A loop glutamate stands out at the edge of a largely helical site on Excretory canal abnormal exc-13 from Caenorhabditis elegans, where it pairs with arginines of the starting nanobody (VHH). All structures here are computed models, and the binding outcomes are predictions drawn from them, not measurements.

Target: ASVATASAKGSNCTVQDGYAALMCLVRLSDFAEKVDNLDMNDKTKLKEFKRSCDSLHSCYSNLNCTTKSDDEKDKYVESIKQYCDAVVYVSDGFSKCSDKLNEKKSKCFDDWDPIPNKIHLEEDEAKIEKIKNEACKTYFGKDDCMKKEITETCGKEEWDSFRKQFVNLSGGLVSKCDFSRFE

Starting nanobody: QVQLVESGGGMVQPGGSLRLSCAASGFTVSKYIMSWVRRAPGKGPEWVSVIWENDGSTSYADSVEGRFTISRDNAKNTLYLQMNSLKPEDTALYYCARLRVAGFFLRIYWGQGTQVTVSS

Modelled complex:
């Protein structure tokens, strides 16, 4: 019955473990605010975001016990890291390419918006899943135009880097997308 | 529509007890992380207690552990905070909160709060 999970990892979390987990959720609220206010052209906001990334990752990594399995915690921690790495990549590693795309006034890049805004405000699970599945289709722009634009403007190696970062990120933000077409 | 309505606050002498209630509508309390949060005058929020959605396990801030008990009644869709051995420092506006994690985002739904005043 209620003790049937006593043999599983995490079944004997202490009161202190549970409160520590709650405090990580409170830090998640701060992280969400930093994501909403993120401005790649504002070094101060980017620094605040990176600090929030480190704080959140450290909080979850240091939890001794949660009400969820260790596998779910590990996947969640990895998803946070992947999102933060993608932001760093865009701000640092991709900046020269993005400058070139802006100079040529690439419509594909200008219109590229891969992450569904406000999905976190939606309560209906069926609508959430539909939004995530539709995001898969245009994750790299209409008709995958980002592949062509980045390859032609910045080179194949830059496309490979961009693709790897955003494919890694996709599992945490959109549905399970099939990106085999890029192989 | 998600609604949370707190009640049960009032004035009480030190050492007394109160039971706060939070009537929820628009969702099932047992499927969400629920918490009590308080704001003392001139202070920021303090997360007092949490009841986790799956196993119903509970946790408390050090300042109230041993004195307060969070619970839920799934049939009435209501969250409770039993407060015993009240101290003047427990004086605050108490809020019921529903927490929902969506990806990297936390959405918190708040009630309007109920005042607890502990004084001679």
């Amino acid at each position: 019955a209620s003790v049937a999970t006593a043999s599983a990892k995490g079944s004997n979390c202490t009161v202190q473990d549970g409160y520590a987990a709650l405090m990580c959720l409170v830090r998640l609220s701060d992280f969400a605010e930093k994501v909403d206010n993120l401005d790649m052209n504002d070094k101060t906001k980017l620094k605040e975001f990176k600090r929030s990334c480190d704080s959140l990752h450290s909080c979850y990594s240091n939890l001794n016990c949660t009400t969820k399995s260790d596998d779910e915690k590990d996947k969640y921690v990895e998803s946070i890291k992947q999102y933060c790495d993608a932001v760093v990549y865009v701000s640092d590693g991709f900046s020269k390419c993005s400058d070139k795309l802006n100079e040529k006034k690439s419509k594909c890049f200008d219109d590229w918006d891969p992450i569904p805004n406000k999905i976190h405000l939606e309560e209906d699970e069926a609508k959430i899943e539909k939004i995530k599945n539709e995001a898969c289709k245009t994750y790299f722009g209409k008709d995958d135009c980002m592949k062509k634009e980045i390859t032609e403007t910045c080179g194949k190696e830059e496309w490979d880097s961009f693709r790897k970062q955003f494919v890694n990120l996709s599992g945490g933000l959109v549905s399970k997308c099939d990106f085999s077409r890029f192989e | 529509q998600v609604q949370l309505v707190e009640s049960g606050g009032g004035m009480v002498q030190p050492g007394g007890s109160l039971r706060l209630s939070c009537a929820a509508s628009g969702f099932t309390v047992s499927k969400y992380i629920m918490s009590w949060v308080r704001r003392a005058p001139g202070k920021g929020p303090e997360w007092v207690s949490v009841i986790w959605e799956n196993d119903g396990s509970t946790s408390y801030a050090d300042s109230v552990e041993g004195r307060f008990t969070i619970s839920r009644d799934n049939a009435k869709n209501t969250l409770y905070l039993q407060m015993n051995s009240l101290k003047p420092e427990d004086t605050a506006l108490y809020y019921c909160a529903r927490l929902r994690v969506a990806g990297f985002f936390l959405r918190i739904y708040w009630g309007q709060g109920t005042q607890v005043t502990v004084s001679s």

Numbering is sequential along each chain and follows no antibody scheme. The glutamate is target E123. Each mutant is built on the current lead, the best design so far.

## Mutant 1: D55S and A102E

Binder D55 (CDR2) grazes target T67, and binder A102 (CDR3) rests against target H120. Computationally, the mutant carrying D55S and A102E binds far better than the starting design and becomes the current lead. S55 only brushes target K9, whereas E102 forms a salt bridge with target K132. That charge pair plausibly explains the gain, although neither substitution is tested alone.

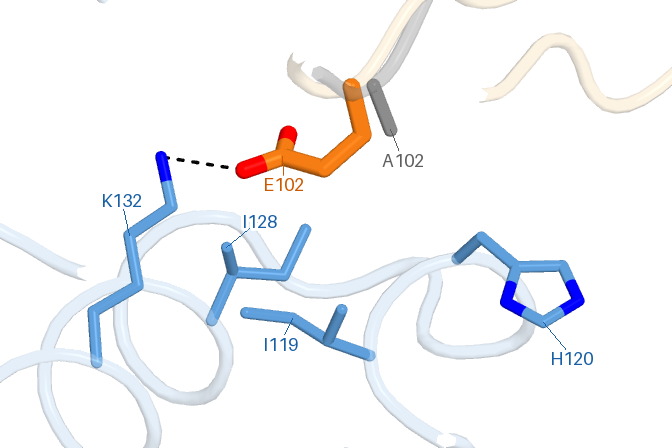
A102E beside target I119, H120, I128 and K132, with the old side chain gray, the new one orange and target residues blue. In every panel, a dashed line is a polar contact in that particular model; some don't hold up in repeat predictions, and the text doesn't count them.

## Mutant 2: F104L

Binder F104 (CDR3) sits among target F31, Y76, S79, I80, Y83 and G172. F104L seems inconsequential for predicted binding and is not kept. Leucine contacts target L28, F31, Y76, Y83 and L173, suggesting that this hydrophobic pocket does not require an aromatic ring.

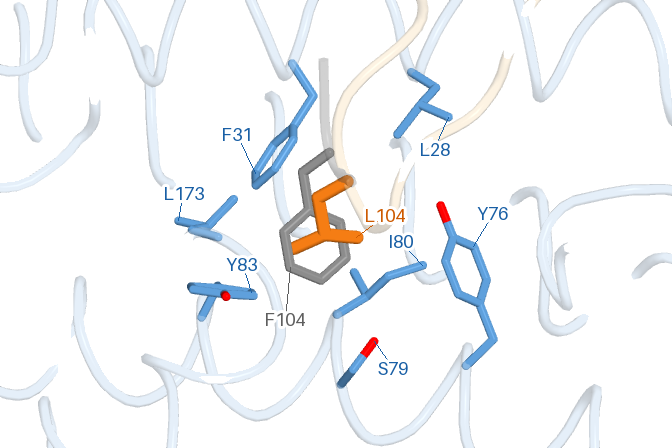
F104L among target L28, F31, Y76, I80 and Y83.

## Mutant 3: R107V

R107V replaces a CDR3 arginine that lies against target H120 and L121 and pairs with target E123. The predicted outcome is an improvement, and the substitution is carried forward. Valine retains only the H120 contact, while binder F104 gains target L28. The lost salt bridge may be dispensable because binder R98 and R100 already engage that glutamate.

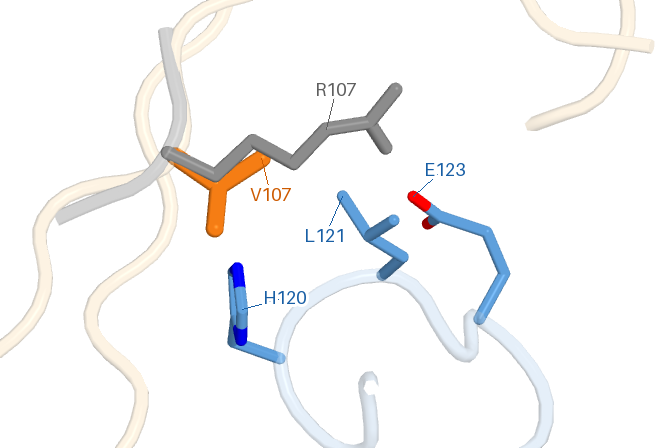
R107V with target H120, L121 and E123.

## Mutant 4: G103D

Binder G103 (CDR3) makes marginal contact with target G172. Against the current lead, G103D is predicted to underperform severely and is dropped. No reliable pose emerges, so contacts cannot explain the result.

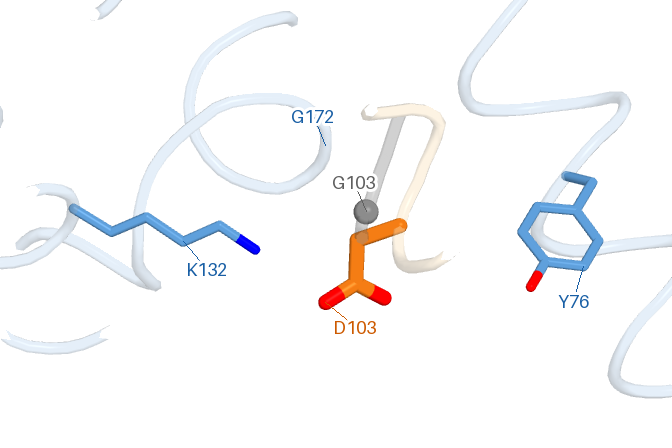
G103D near target Y76, K132 and G172, with the old binder overlaid on the new pose.

## Mutant 5: E102F and G103N

Binder E102 pairs with target K132, and neighboring G103 skims target G172. The likely effect of E102F with G103N is that binding gets neither stronger nor weaker, and the current lead stands. F102 contacts target I119, H120 and I128, while N103 makes backbone-mediated hydrogen bonds with target Y76 and G172. These may offset the lost salt bridge.

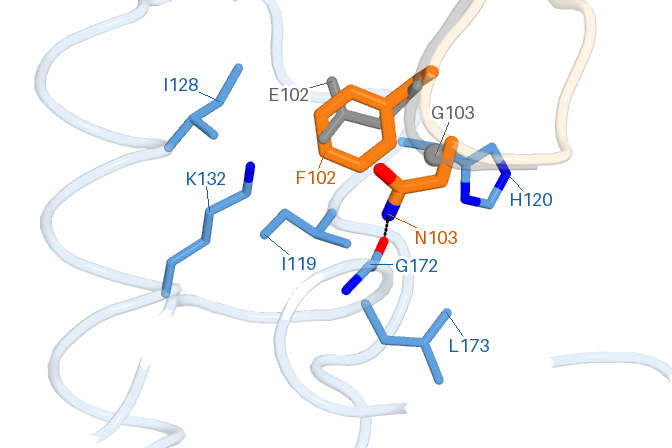
E102F and G103N with target I119, H120, I128, K132 and G172.

## Mutant 6: L106I

Binder L106 (CDR3) lies against target L25 and S29. Computationally, L106I binds comparably to the current lead and is not adopted. Isoleucine keeps those contacts and adds target L28, so this helix face appears to accept either isomer.

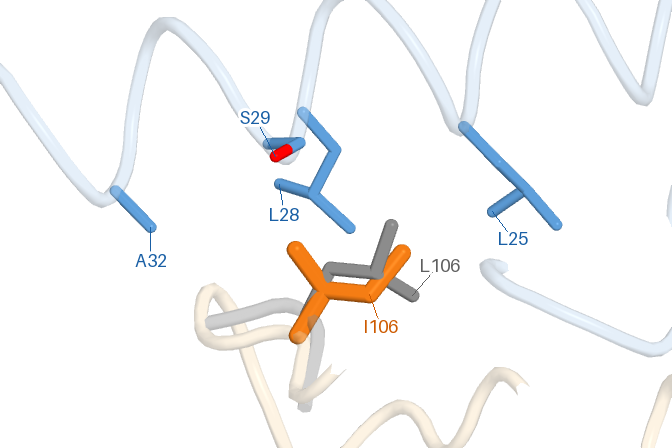
L106I beside target L25, L28, S29 and A32.

## Mutant 7: S57I

Binder S57 (CDR2) scarcely reaches target A8. In the model, S57I is probably unfavorable to binding, and serine stays. Isoleucine remains equally peripheral, and although contacts shift elsewhere, they offer no clear explanation.

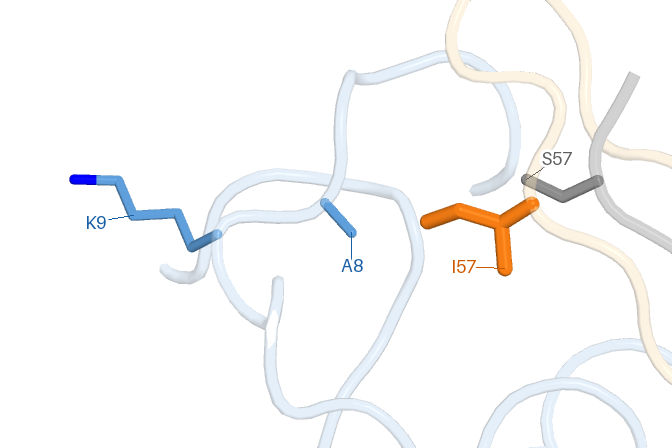
S57I near target A8 and K9.

## Mutant 8: V101I

V101I enlarges a CDR3 valine nestled against target A4, T5 and L28. The predicted outcome is a decline, and valine is retained. Isoleucine touches target L25 and L28 but loses A4 and T5, suggesting that even one extra carbon disturbs the fit between loop and helix.

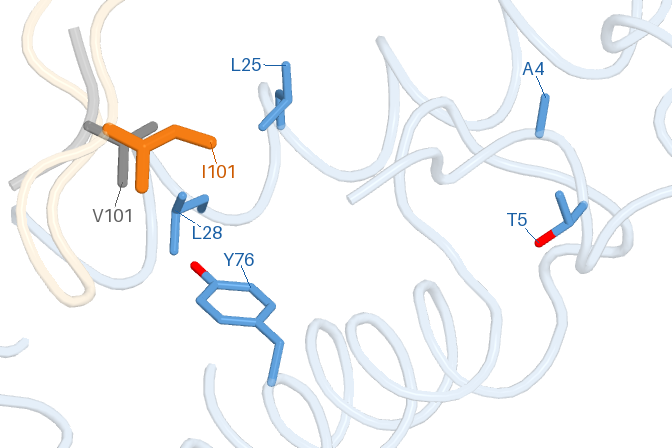
V101I among target A4, T5, L25, L28 and Y76.

## Mutant 9: W52E

Binder W52 (CDR2) covers target A21, L22 and L25. W52E falls far below the current lead in predicted binding and is discarded. Glutamate instead hydrogen-bonds to target T67, and binder S59 loses its hydrogen bonds to the backbone of target V15 and Y19. A carboxylate is presumably a poor replacement for a ring on this nonpolar patch.

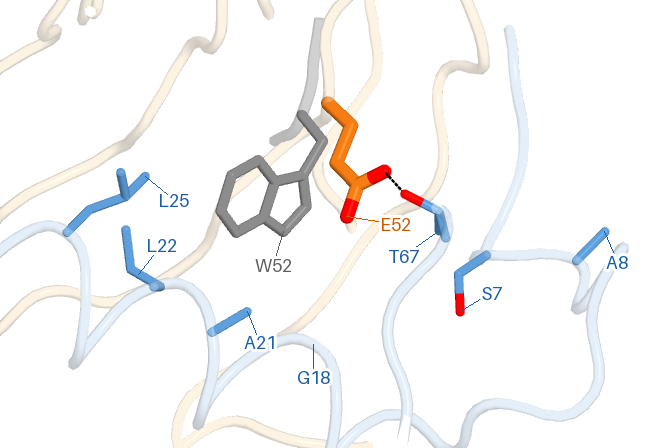
W52E with target A21, L22, L25 and T67.

## Mutant 10: G103K

G103K adds a long, positive side chain where the binder's glycine just meets target G172. The expected effect is much weaker binding, so glycine remains. Lysine contacts target G172 and L173 and gains hydrogen bonds, but approaches the like charge of target K132. Repulsion may contribute, yet aspartate also fares badly, while neutral asparagine is tolerated alongside E102F. The position may therefore disfavor either charge.

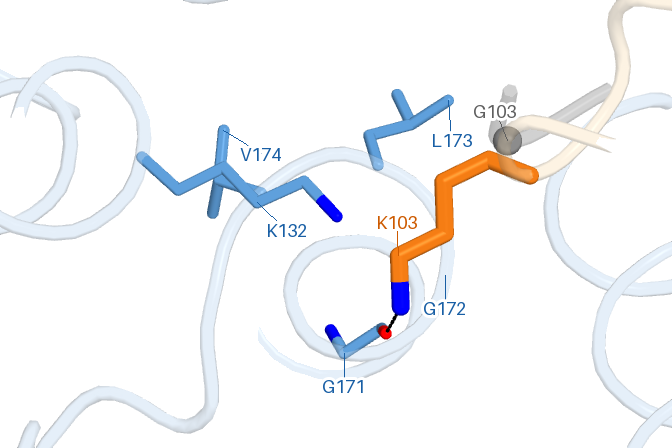
G103K near target K132, G171, G172 and L173.

## Mutant 11: L99Y and R100F

In CDR3, binder L99 lightly touches target L22 and L25, while binder R100 pairs with target E123 and hydrogen-bonds to the target E122 backbone. Computationally, the mutant carrying L99Y and R100F binds far worse than the current lead and is rejected. It cannot be placed confidently on the target. Loss of the arginine's polar contacts is a possible cause, but the tyrosine's bulk could also matter.

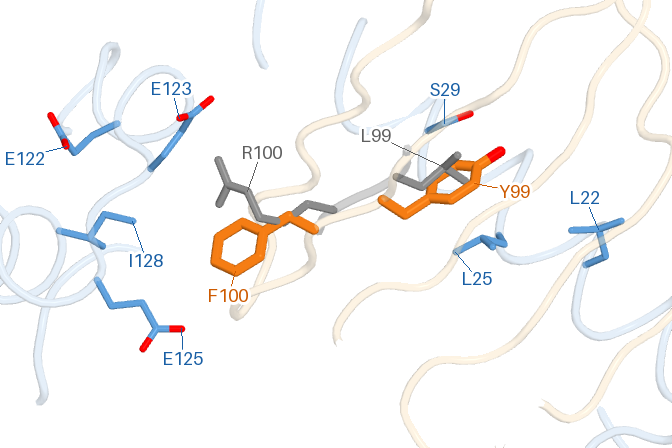
L99Y and R100F with target L22, L25, E122 and E123.

## Mutant 12: V101L and F105W

In CDR3, binder V101 contacts target A4, T5 and L28, and binder F105 contacts target A32 and L173. Together, V101L and F105W appear unfavorable to modelled binding, and neither is kept. Tryptophan adds target V35 and I119, but leucine only grazes target L28 and Y76. The lost loop contacts echo V101I, though the decline cannot be assigned to one substitution.

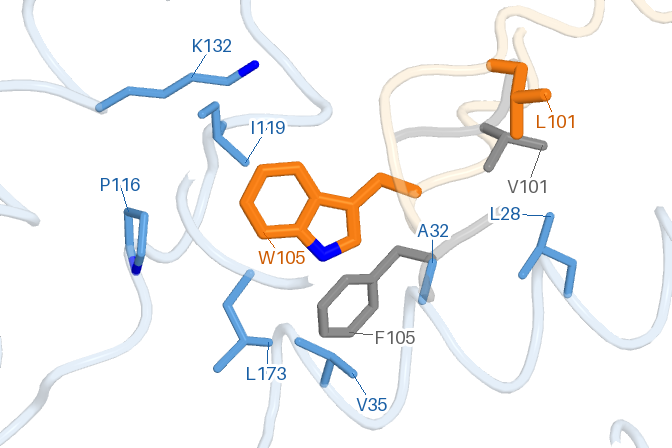
V101L and F105W among target L28, A32, V35, I119 and L173.

## Mutant 13: V107S

V107S places a hydroxyl where the binder's valine leans on target H120. The predicted outcome is essentially no change, and valine stays. Serine hydrogen-bonds to target E123 and the H120 backbone, while binder Y109 loses its hydrogen bond to that glutamate. Since both small residues serve, the earlier gain may come mainly from removing arginine.

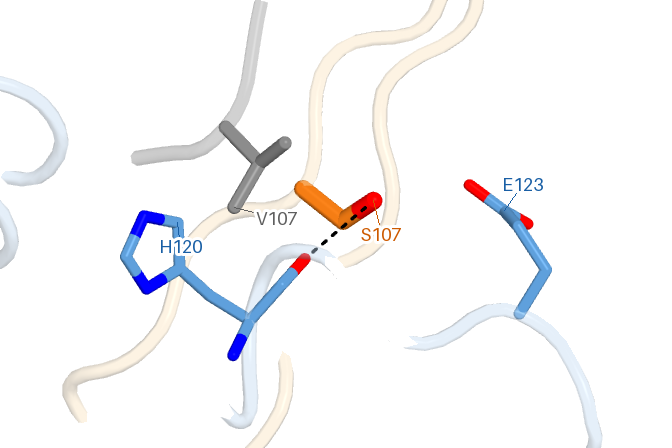
V107S with target H120 and E123.

## Mutant 14: F105R

Binder F105 rests on target A32 and L173. F105R is predicted to outperform the current lead slightly and is carried forward. Arginine lies along target A32 and H120 and forms a salt bridge with target D36. Its aliphatic stem probably preserves some packing while its tip reaches the acid.

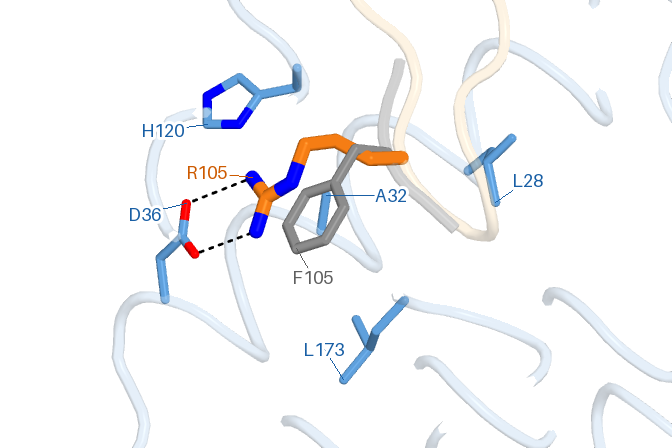
F105R beside target A32, D36, H120 and L173.

## Mutant 15: W52Y

Binder W52 now contacts target A8, A21, L22 and L25. W52Y is expected to leave binding about as strong as before, and tryptophan is retained. Tyrosine touches target A8 and G18 and hydrogen-bonds to the backbone of target G18 and L22. Taken with W52E, this suggests a preference for an aromatic ring.

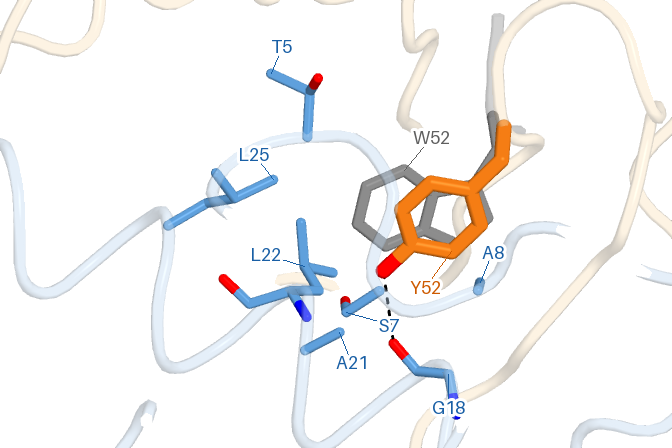
W52Y among target A8, G18, A21, L22 and L25.

## Mutant 16: Y32L and R98H

Binder Y32 (CDR1) lies at the fringe of target E123, with which binder R98 (CDR3) forms a salt bridge. Computationally, Y32L with R98H compares very unfavorably with the current lead, and both are dropped. No dependable pose is obtained. Mostly neutral histidine would probably forfeit the salt bridge, but its effect is not separated from that of Y32L.

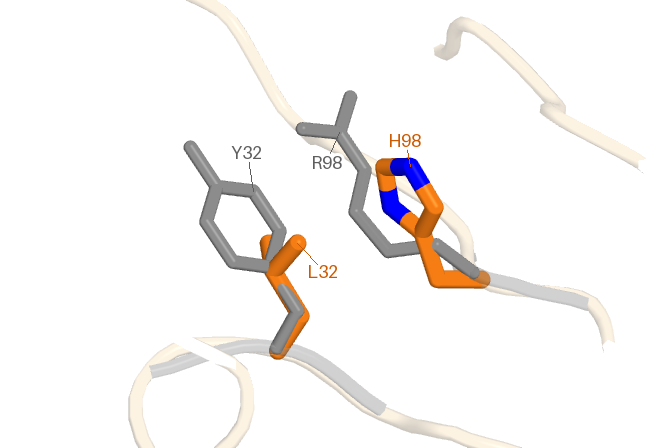
Y32L and R98H, with the old binder overlaid on the new pose and no target residue near enough to draw.

## Final design and site preferences

The best design carries D55S, A102E, F105R and R107V. It is predicted to bind far better than the starting nanobody, with moderate confidence in the modelled interface.

Final nanobody: QVQLVESGGGMVQPGGSLRLSCAASGFTVSKYIMSWVRRAPGKGPEWVSVIWENSGSTSYADSVEGRFTISRDNAKNTLYLQMNSLKPEDTALYYCARLRVEGFRLVIYWGQGTQVTVSS

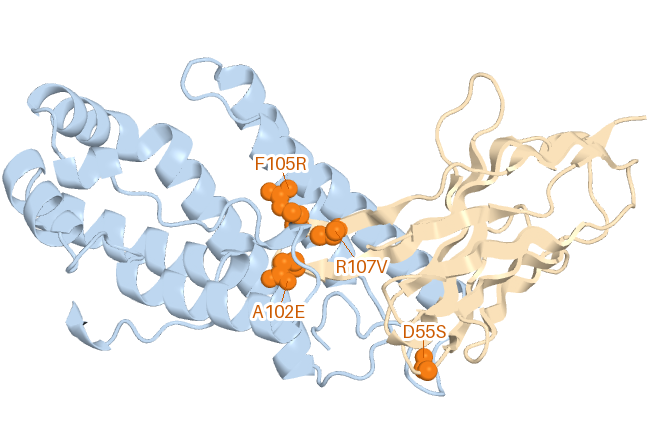
The final complex, with the target pale blue, the binder pale orange and side chains that differ from the start as orange spheres.

The predictions favor a hydrophobic center bordered by complementary charges. Binder W47, V50 and S59, never varied here, join an aromatic residue at position 52 to cover the target helix from V15 to V26. In CDR3, valine is preferred at 101, phenylalanine or leucine at 104 fills the pocket around target F31 and Y83, and leucine or isoleucine serves at 106. At the rim, binder E102 pairs with target K132, binder R105 offers a slight advantage near target D36, and binder R98 and R100 engage the loop bearing target E123. A small residue suits binder position 107.

The models disfavor a charge at binder position 103, glutamate at 52, enlargement at 101 and probably isoleucine at 57. They also favor retaining binder R98 and R100, although that evidence comes only from paired substitutions.